User: The target is a DUF1905 domain-containing protein from Cytophagaceae, and the binder is a 75-residue minibinder.

Target: MITFETRIHTVPGPMQVVEIPADVAEAWLPVNGKRCLYKLFDGELYHGGFIHNGLGGYQLIIGKKARDAAGVSAGSAVTITLSPDTSRYGCDMPDELAEVLATDPKANDVFHALTPGRQRSLIYLVTAVKSTDKRIDRSLKIAEALHLGLTDPRKILPSNP

Starting design: QELLSDDARERLIDRFIFALADLMDEDLNFGPYDLSEMKDRESFREFAKRLFEPGSEESERAEQALEAALDELNQ

Folding the sequences together gives this model.
């Protein structure tokens, strides 16, 4: 767990980010990779990942939920605490996919035998759409594919929807 | 900057995730990035530039994958 003080700023996109100090990145990356949990001050924990700043350093995107909860924006001084992401999937599991897997033991077993990265790729297919109906449809298609041992997103969903 | 419709944004993210899955094998970290404020083509381009080390093969493939996904929106 590493704590540092910094300031939120805007980079092209636009993205609201903080710079990761070079000594923090050097201590963090060999142990944890680019993934983290972060909090602003003593706030809630959020999933995050380092991105490259184009100059040999790293930045952390400070998401809108985190900024709104802390009442901060670009220009704000903040205290950041980084923790290793020991969460089950490294991201939030959508309710729709969780329910489909909970009611399909074979698909559930296959999903949980995948590497964490593959699990996240399938989760992101569901979270990329907003409507409950689309999320349910994708979750069912994922479960059907898992019965067949198909885990490549392109083989689960049409390449040209 | 022209905003993407919700449907176009969903299709773009879907196609970009497909391409990233090819670049990110079992040993790569696929980060849980908050994309909620990315609403136009340029915001996604700027994000793609920063996913991987500048100049790396992965960075070039990620940018190419995004451009292919953007081209599909024009069809």
């Amino acid at each position: 767990m590493i704590t540092f003080e910094t300031r939120i700023h805007t980079v092209p996109g636009p993205m609201q980010v903080v710079e990761i100090p070079a000594d923090v990145a050097e201590a963090w990356l060999p142990v944890n990779g680019k993934r983290c949990l972060y909090k602003l001050f003593d706030g809630e924990l959020y999933h995050g990942g380092f991105i490259h700043n184009g100059l040999g350093g790293y930045q952390l995107i400070i998401g809108k939920k985190a900024r709104d909860a802390a009442g901060v924006s670009a220009g704000s001084a903040v205290t950041i605490t980084l923790s290793p992401d020991t969460s089950r999937y490294g991201c939030d599991m959508p309710d729709e996919l969780a329910e489909v897997l909970a009611t399909d033991p074979k698909a559930n077993d296959v999903f949980h035998a995948l590497t964490p990265g593959r699990q996240r790729s399938l989760i992101y297919l569901v979270t990329a759409v907003k409507s409950t109906d689309k999320r349910i449809d994708r979750s069912l298609k994922i479960a059907e594919a898992l019965h067949l041992g198909l885990t490549d997103p392109r083989k689960i969903l049409p390449s040209n929807p | 900057q022209e905003l993407l419709s919700d449907d176009a944004r969903e299709r773009l993210i879907d196609r970009f995730i497909f391409a990233l899955a090819d670049l990110m094998d079992e040993d790569l970290n696929f980060g849980p990035y908050d994309l909620s404020e990315m609403k136009d083509r340029e915001s996604f381009r700027e994000f793609a530039k920063r996913l991987f080390e500048p100049g790396s093969e992965e960075s070039e493939r990620a940018e190419q994958a995004l451009e292919a996904a953007l081209d599909e929106l024009n069809q």

How does the binder sit?

Advisor: All structures and binding effects here are computer predictions, not measurements. The binder's first helix lies along the target's helical region, with Ile17 and Phe18 against the target's Leu125 and acidic side chains facing its Lys134, Arg138 and Arg154. The second and third helices cover the target's strands and loops around Met15, Ile51 and Ile61. This design is the initial template, and any mutant predicted to improve on the template replaces it.

User: What does F18A do in the first helix?

Advisor: It is predicted to be beneficial. Ala18 keeps the phenylalanine's contacts with the target's Pro153, Arg154 and Leu157, giving up Leu125. Nearby, the binder's Asp14, Ile17 and Ala21 gain packing, although Glu10 and Asp22 lose salt bridges. Removing the ring may let the helix settle more comfortably. This mutant becomes the template.

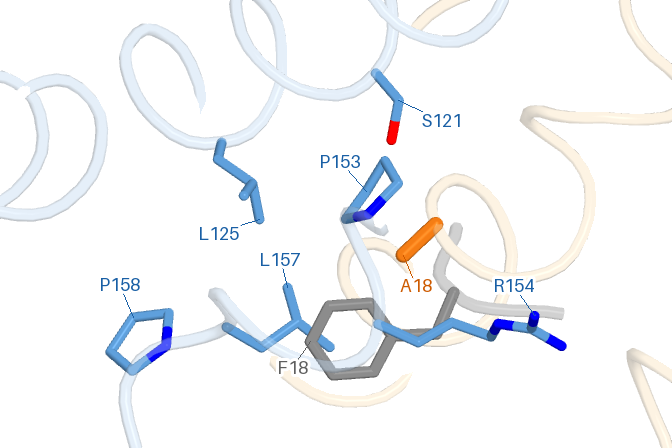
F18A near the target's Leu125, Pro153, Arg154 and Leu157, with the old side chain gray, the new one orange and target residues blue. Dashes in these pictures mark polar contacts in a single prediction; the description keeps to bonds found in a majority of the models.

User: And G31S, in the loop after that helix?

Advisor: The substitution is predicted to be neutral. Like glycine, serine only grazes the target's Tyr124, so the added hydroxyl seems to contribute little. The template stays.

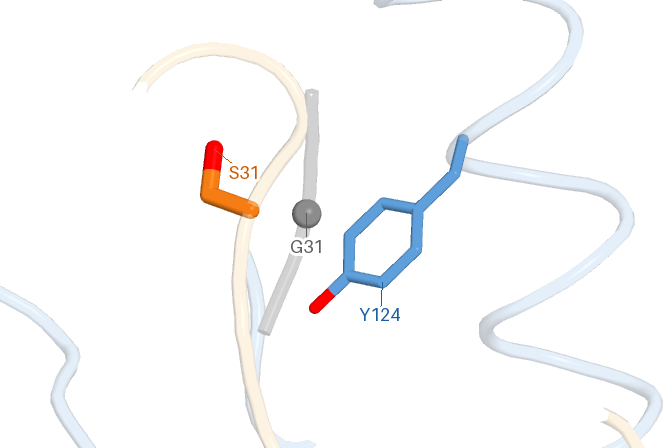
G31S beside the target's Tyr124.

User: What about D14T, M24F and S36D together?

Advisor: The predicted effect is positive. Thr14 replaces a salt bridge to the target's Arg138 with a hydrogen bond and packing. Met24 touches only the target's Gly117, whereas the broad ring of Phe24 also covers Ser121 and Tyr124. Asp36 pairs with the target's Lys130, where serine has no steady partner, and the binder's Glu10 regains its salt bridge to Lys134. Any of these could help, and all three substitutions enter the template.

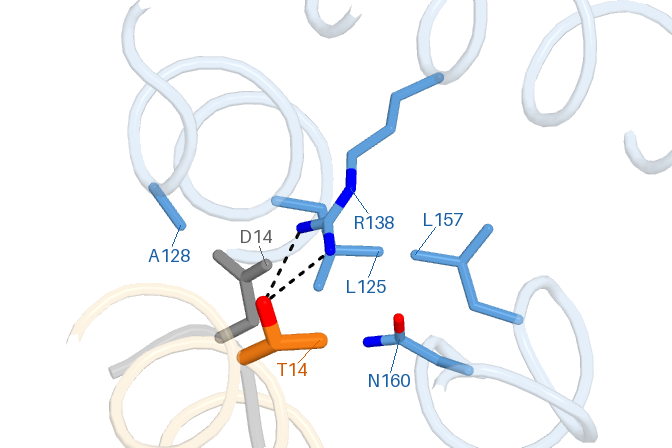
D14T with the target's Leu125, Ala128 and Arg138.

User: How does R15L fare?

Advisor: No real change is predicted. The binder's Arg15 only brushes the target's Asn160, and leucine finds no lasting contact, so there is apparently little to lose or gain. Arginine stays.

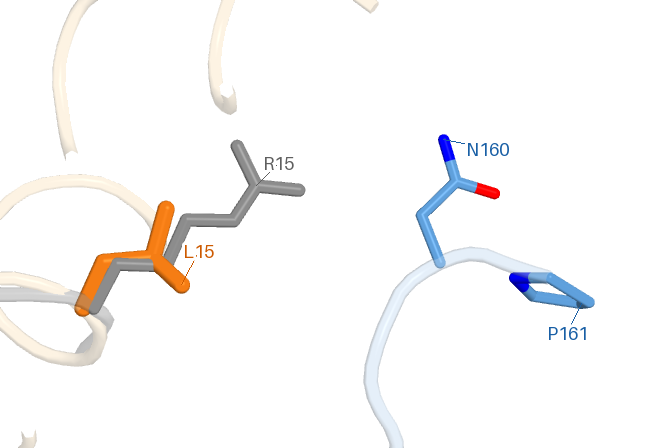
R15L near the target's Asn160 and Pro161.

User: Suppose R15Y is combined with A18D and N29D.

Advisor: That mutant is predicted to be strongly deleterious. Tyr15 reaches the target's Ser159, and Asp29 forms salt bridges with its Arg35 and Arg120. However, Asp18 loses alanine's contact with Pro153, and the binder's Phe24 comes away from Gly117, Ser121 and Tyr124. The new charge pairs may not repay that lost packing. The template is unchanged.

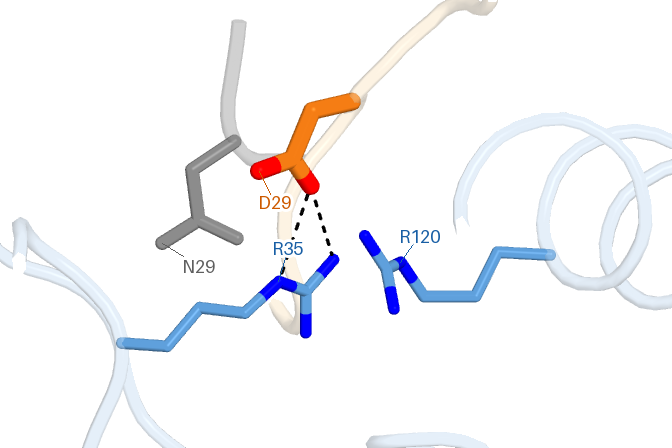
N29D with the target's Arg35 and Arg120, the old binder overlaid on the new pose.

User: What happens with P32S, R50E and F52Y?

Advisor: The predicted effect is strongly negative. Ser32 loosens proline's packing on the target's His47 and Gly48, and Tyr52 has no steady partner. In the third helix, Arg50 lies against the target's Met15, Ile51 and His52 and shares a backbone hydrogen bond with His52, while the shorter, oppositely charged glutamate hardly reaches them. That is a plausible cause, though it is not isolated. None is kept.

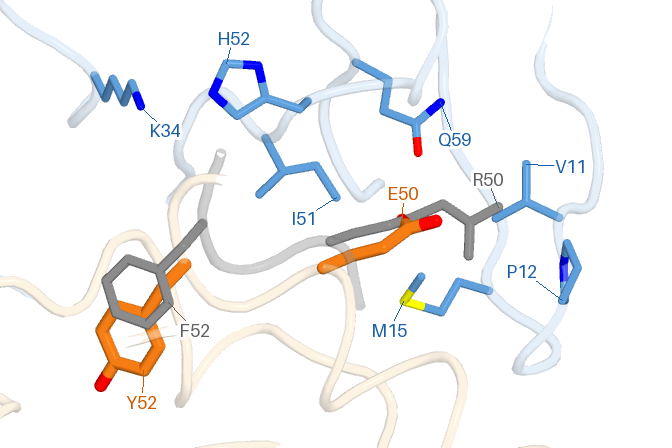
R50E and F52Y around the target's Met15, Lys34, Ile51 and His52.

User: And T14D with P32L and Y33F?

Advisor: This combination is predicted to be strongly deleterious. Asp14 restores the salt bridge to the target's Arg138, and Leu32 keeps proline's partners. Phe33 retains the target's Ile51 and Ile61 but loses Gly49. Elsewhere, the binder's Ile13 leaves Ala128 and Phe24 leaves Tyr124. The modest local changes don't explain so large a drop, so the wider loosening may matter. The template stands.

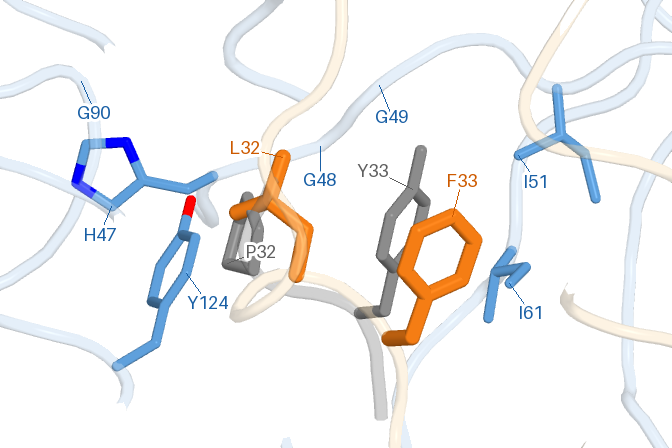
P32L and Y33F by the target's His47, Gly48, Gly49, Ile51 and Ile61.

User: What does E53Q do, in the loop after the third helix?

Advisor: It is predicted to be neutral. Glutamine keeps the backbone hydrogen bond and packing with the target's His52, losing only the side-chain hydrogen bond. The negative charge thus seems dispensable, but Glu53 remains in the template.

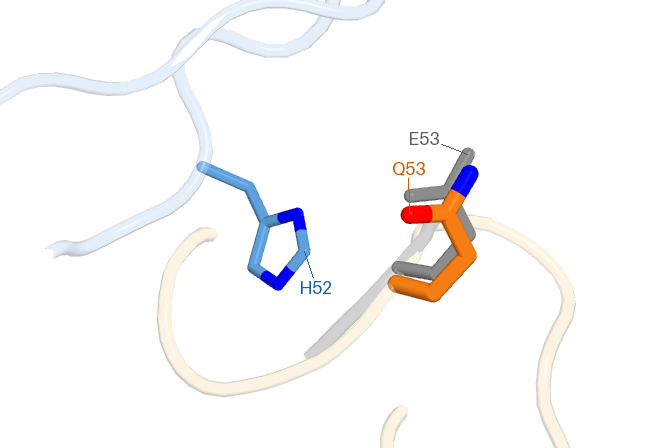
E53Q beside the target's His52.

User: How about R11K, Y33F and L51E?

Advisor: Here the predicted effect is negative. Lys11 loses arginine's contact with the target's Pro161, and Phe33 no longer rests on its Gly49, Ile51 and Ile61. Glu51 preserves leucine's backbone hydrogen bond to the target's Lys34. The binder's Asp25 and Asp27 gain salt bridges, but these apparently fail to offset the losses. The mutant is set aside.

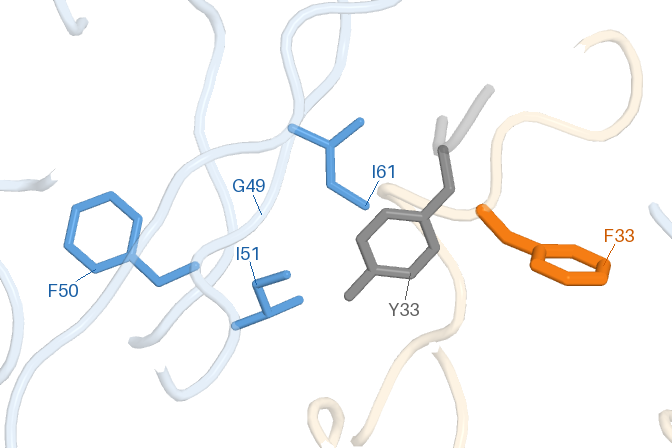
Y33F with the target's Gly49, Phe50, Ile51 and Ile61.

User: What comes of G31D, S43D and E46A?

Advisor: Together they are predicted to be neutral. Asp31 loses glycine's backbone hydrogen bond to the target's Tyr124. In the third helix, Asp43 still touches the target's Gly13 but lacks serine's hydrogen bond, and Ala46 keeps only Pro12. The binder's Tyr33 gains a hydrogen bond to Arg135, so gains and losses may cancel. The template holds.

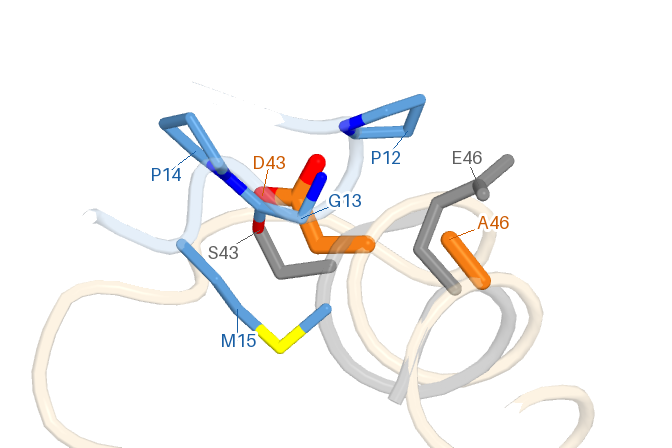
E46A and S43D along the target's Pro12, Gly13, Pro14 and Met15.

User: And Y33E, D34N and E37Y, in and just after the second helix?

Advisor: The mutant is predicted to be deleterious. Glu33 gives up the ring's packing on the target's Ile51 and Ile61, a greasy surface poorly suited to a carboxylate. Asn34 loses aspartate's hold on the target's Gly63 and Lys64. Tyr37 trades a salt bridge with Arg67 for hydrogen bonds to that residue and the Ile62 backbone. The binder also shifts as a whole, which makes blame hard to assign. Nothing carries forward.

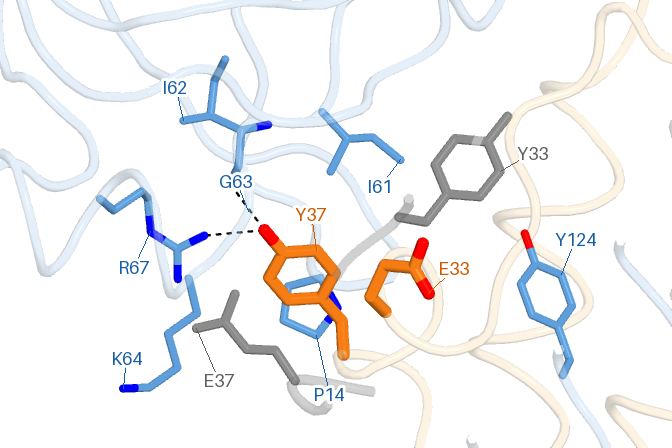
E37Y and Y33E near the target's Ile61, Ile62, Lys64 and Arg67.

User: What about E10D, D27E and E46F?

Advisor: A negative effect is predicted. The shorter Asp10 keeps the target's Val129 and Lys134 but misses the hydrogen bond to the Lys130 backbone. Glu27 loses contact with the target's Lys34. Phe46 spreads over the target's Val11, Pro12 and Met15, while the binder's Phe47 and Arg50 lose Met15, so the ring may simply displace its neighbors. The template stays as it is.

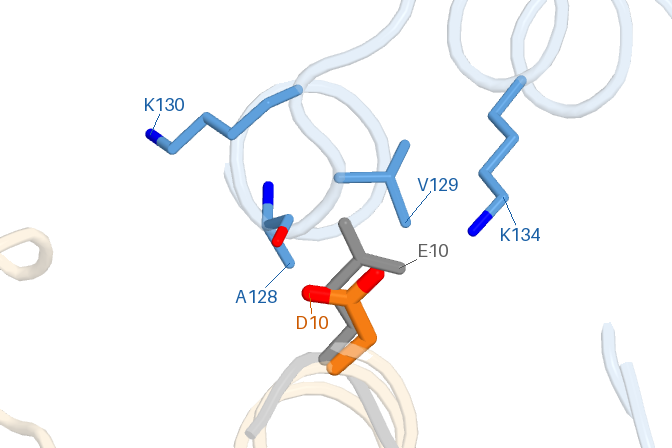
E10D with the target's Val129, Lys130 and Lys134.

User: How does E53F compare with the template?

Advisor: It is predicted to be deleterious. Phenylalanine keeps the backbone hydrogen bond and packing with the target's His52. It loses the side-chain hydrogen bond, but so does the neutral glutamine mutant, so that is no explanation. Farther away, the binder's Phe24 loses Gly117, Ser121 and Tyr124, suggesting that the bulky ring alters how the binder sits. Glu53 is retained.

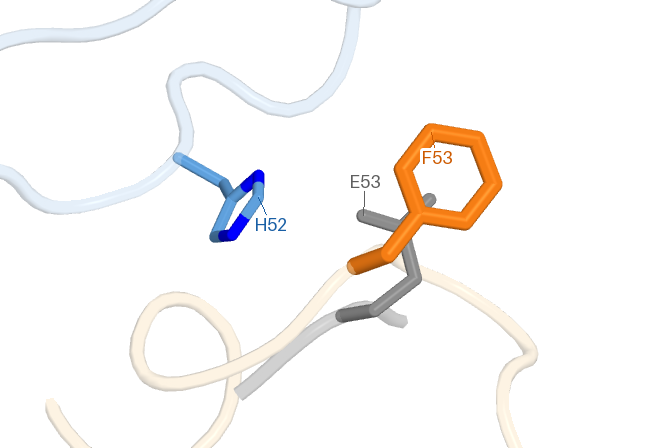
E53F beside the target's His52.

User: What do E10K, A21Y and Y33H do?

Advisor: Their predicted effect is negative. Lys10 puts a positive charge near the target's Lys130 and Lys134 and loses glutamate's interactions with both. Tyr21 leaves the target's Pro153 for Gly117, Arg120 and Tyr124. His33 exchanges tyrosine's hydrophobic packing for a hydrogen bond to the target's His47 backbone. The binder's Ile13 and Thr14 also lose their partners, so the first helix probably fits less well. These substitutions are dropped.

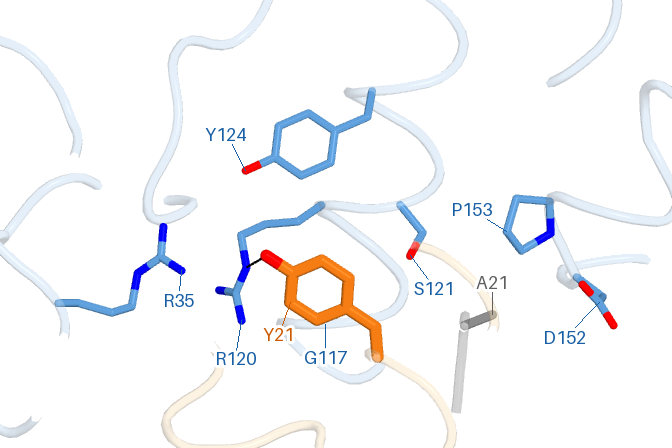
A21Y among the target's Gly117, Arg120, Tyr124 and Pro153.

User: And A18E, N29D and P32V?

Advisor: The prediction is neutral. Glu18 keeps the target's Arg154 but loses Pro153, and Val32 keeps His47 but loses Gly48. Asp29 gains a salt bridge to the target's Arg120 and a hydrogen bond to Tyr124, possibly compensating. So neither an acid at 18 or 29 nor replacing Pro32 is necessarily costly. The template is unchanged.

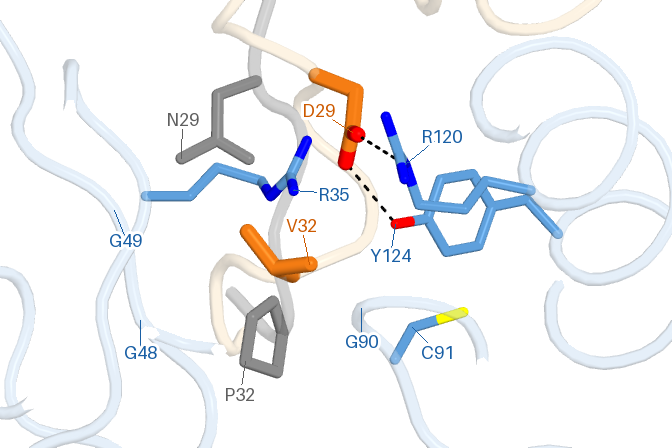
N29D and P32V near the target's Arg35, Gly48, Arg120 and Tyr124.

User: What about A19Q, G31S and S43D?

Advisor: This mutant is predicted to be beneficial. Gln19, like alanine, only skims the target's Arg154. Ser31 packs against Tyr124 in place of a backbone hydrogen bond, and Asp43 stays on Gly13 without serine's hydrogen bond. The binder's Arg15 and Asn29 gain hydrogen bonds to the backbone of the target's Leu157 and Phe50, respectively. G31S alone is neutral on an earlier template and S43D appears in a neutral mutant, so the gain may come from Gln19 or from the combination. All three join the template.

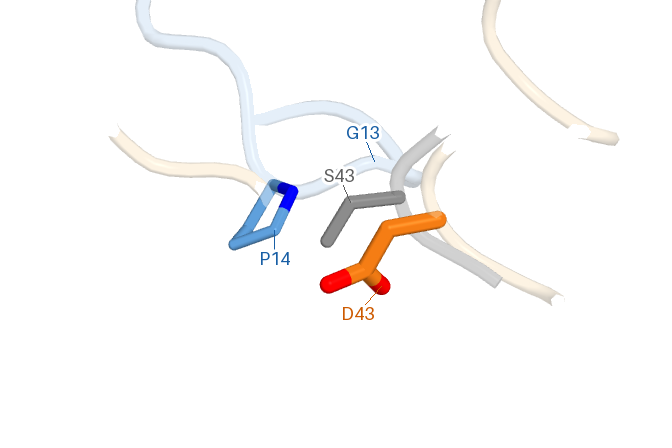
S43D beside the target's Gly13 and Pro14.

User: What happens with F30L, P32G and E53K?

Advisor: They are predicted to be deleterious. In this template Pro32 rests on the target's Tyr124, Thr127 and Ala128, and glycine loses that packing while probably making the start of the second helix more flexible. Leu30 and Lys53 keep their backbone hydrogen bonds to the target's Tyr124 and His52, respectively, and add packing. P32G is therefore a reasonable but unproven suspect. The template stays.

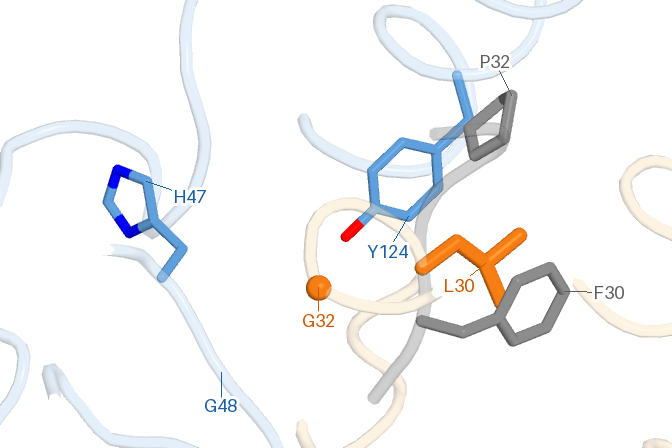
P32G and F30L with the target's His47, Gly48 and Tyr124, the old binder overlaid on the new pose.

User: Which design comes out best overall?

Advisor: The one carrying D14T, F18A, A19Q, M24F, G31S, S36D and S43D. It is predicted to be far better than the start, with a confidently modelled interface.

Final design: QELLSDDARERLITRFIAQLADLFDEDLNFSPYDLDEMKDREDFREFAKRLFEPGSEESERAEQALEAALDELNQ

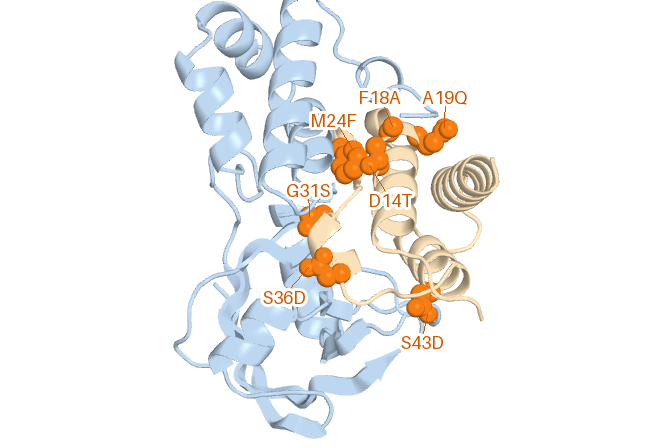
The final complex, with the target pale blue, the binder pale orange and side chains that differ from the start as orange spheres.

User: So what does this target want from a binder?

Advisor: The predictions favor close packing flanked by acidic side chains. The clearest single lesson is alanine rather than phenylalanine at binder position 18, against the target's Pro153 and Arg154. The best design also places hydrophobic Ile13, Ile17 and aromatic Phe24 along the target helix spanning Gly117 to Ala128, with Pro32 on the same helix. Its Glu10, Asp36 and Glu37 pair with the target's Lys134, Lys130 and Arg67, respectively, while polar Thr14 meets Arg138. At the other end, Phe47 covers the target's Met15, and the long Arg50 lies on Val11 and Ile51 and hydrogen-bonds to Gln59. Tyrosine appears preferred at 33, where it finally touches the target's Thr127 and Arg135: every mutant replacing it fares worse, though none does so alone.

The predictions argue against phenylalanine at 53 and, less certainly because other substitutions accompany them, against charge reversal at 10 or 50 and glycine at 32. They also disfavor changes that pull Phe24 off its patch, even when new salt bridges form elsewhere.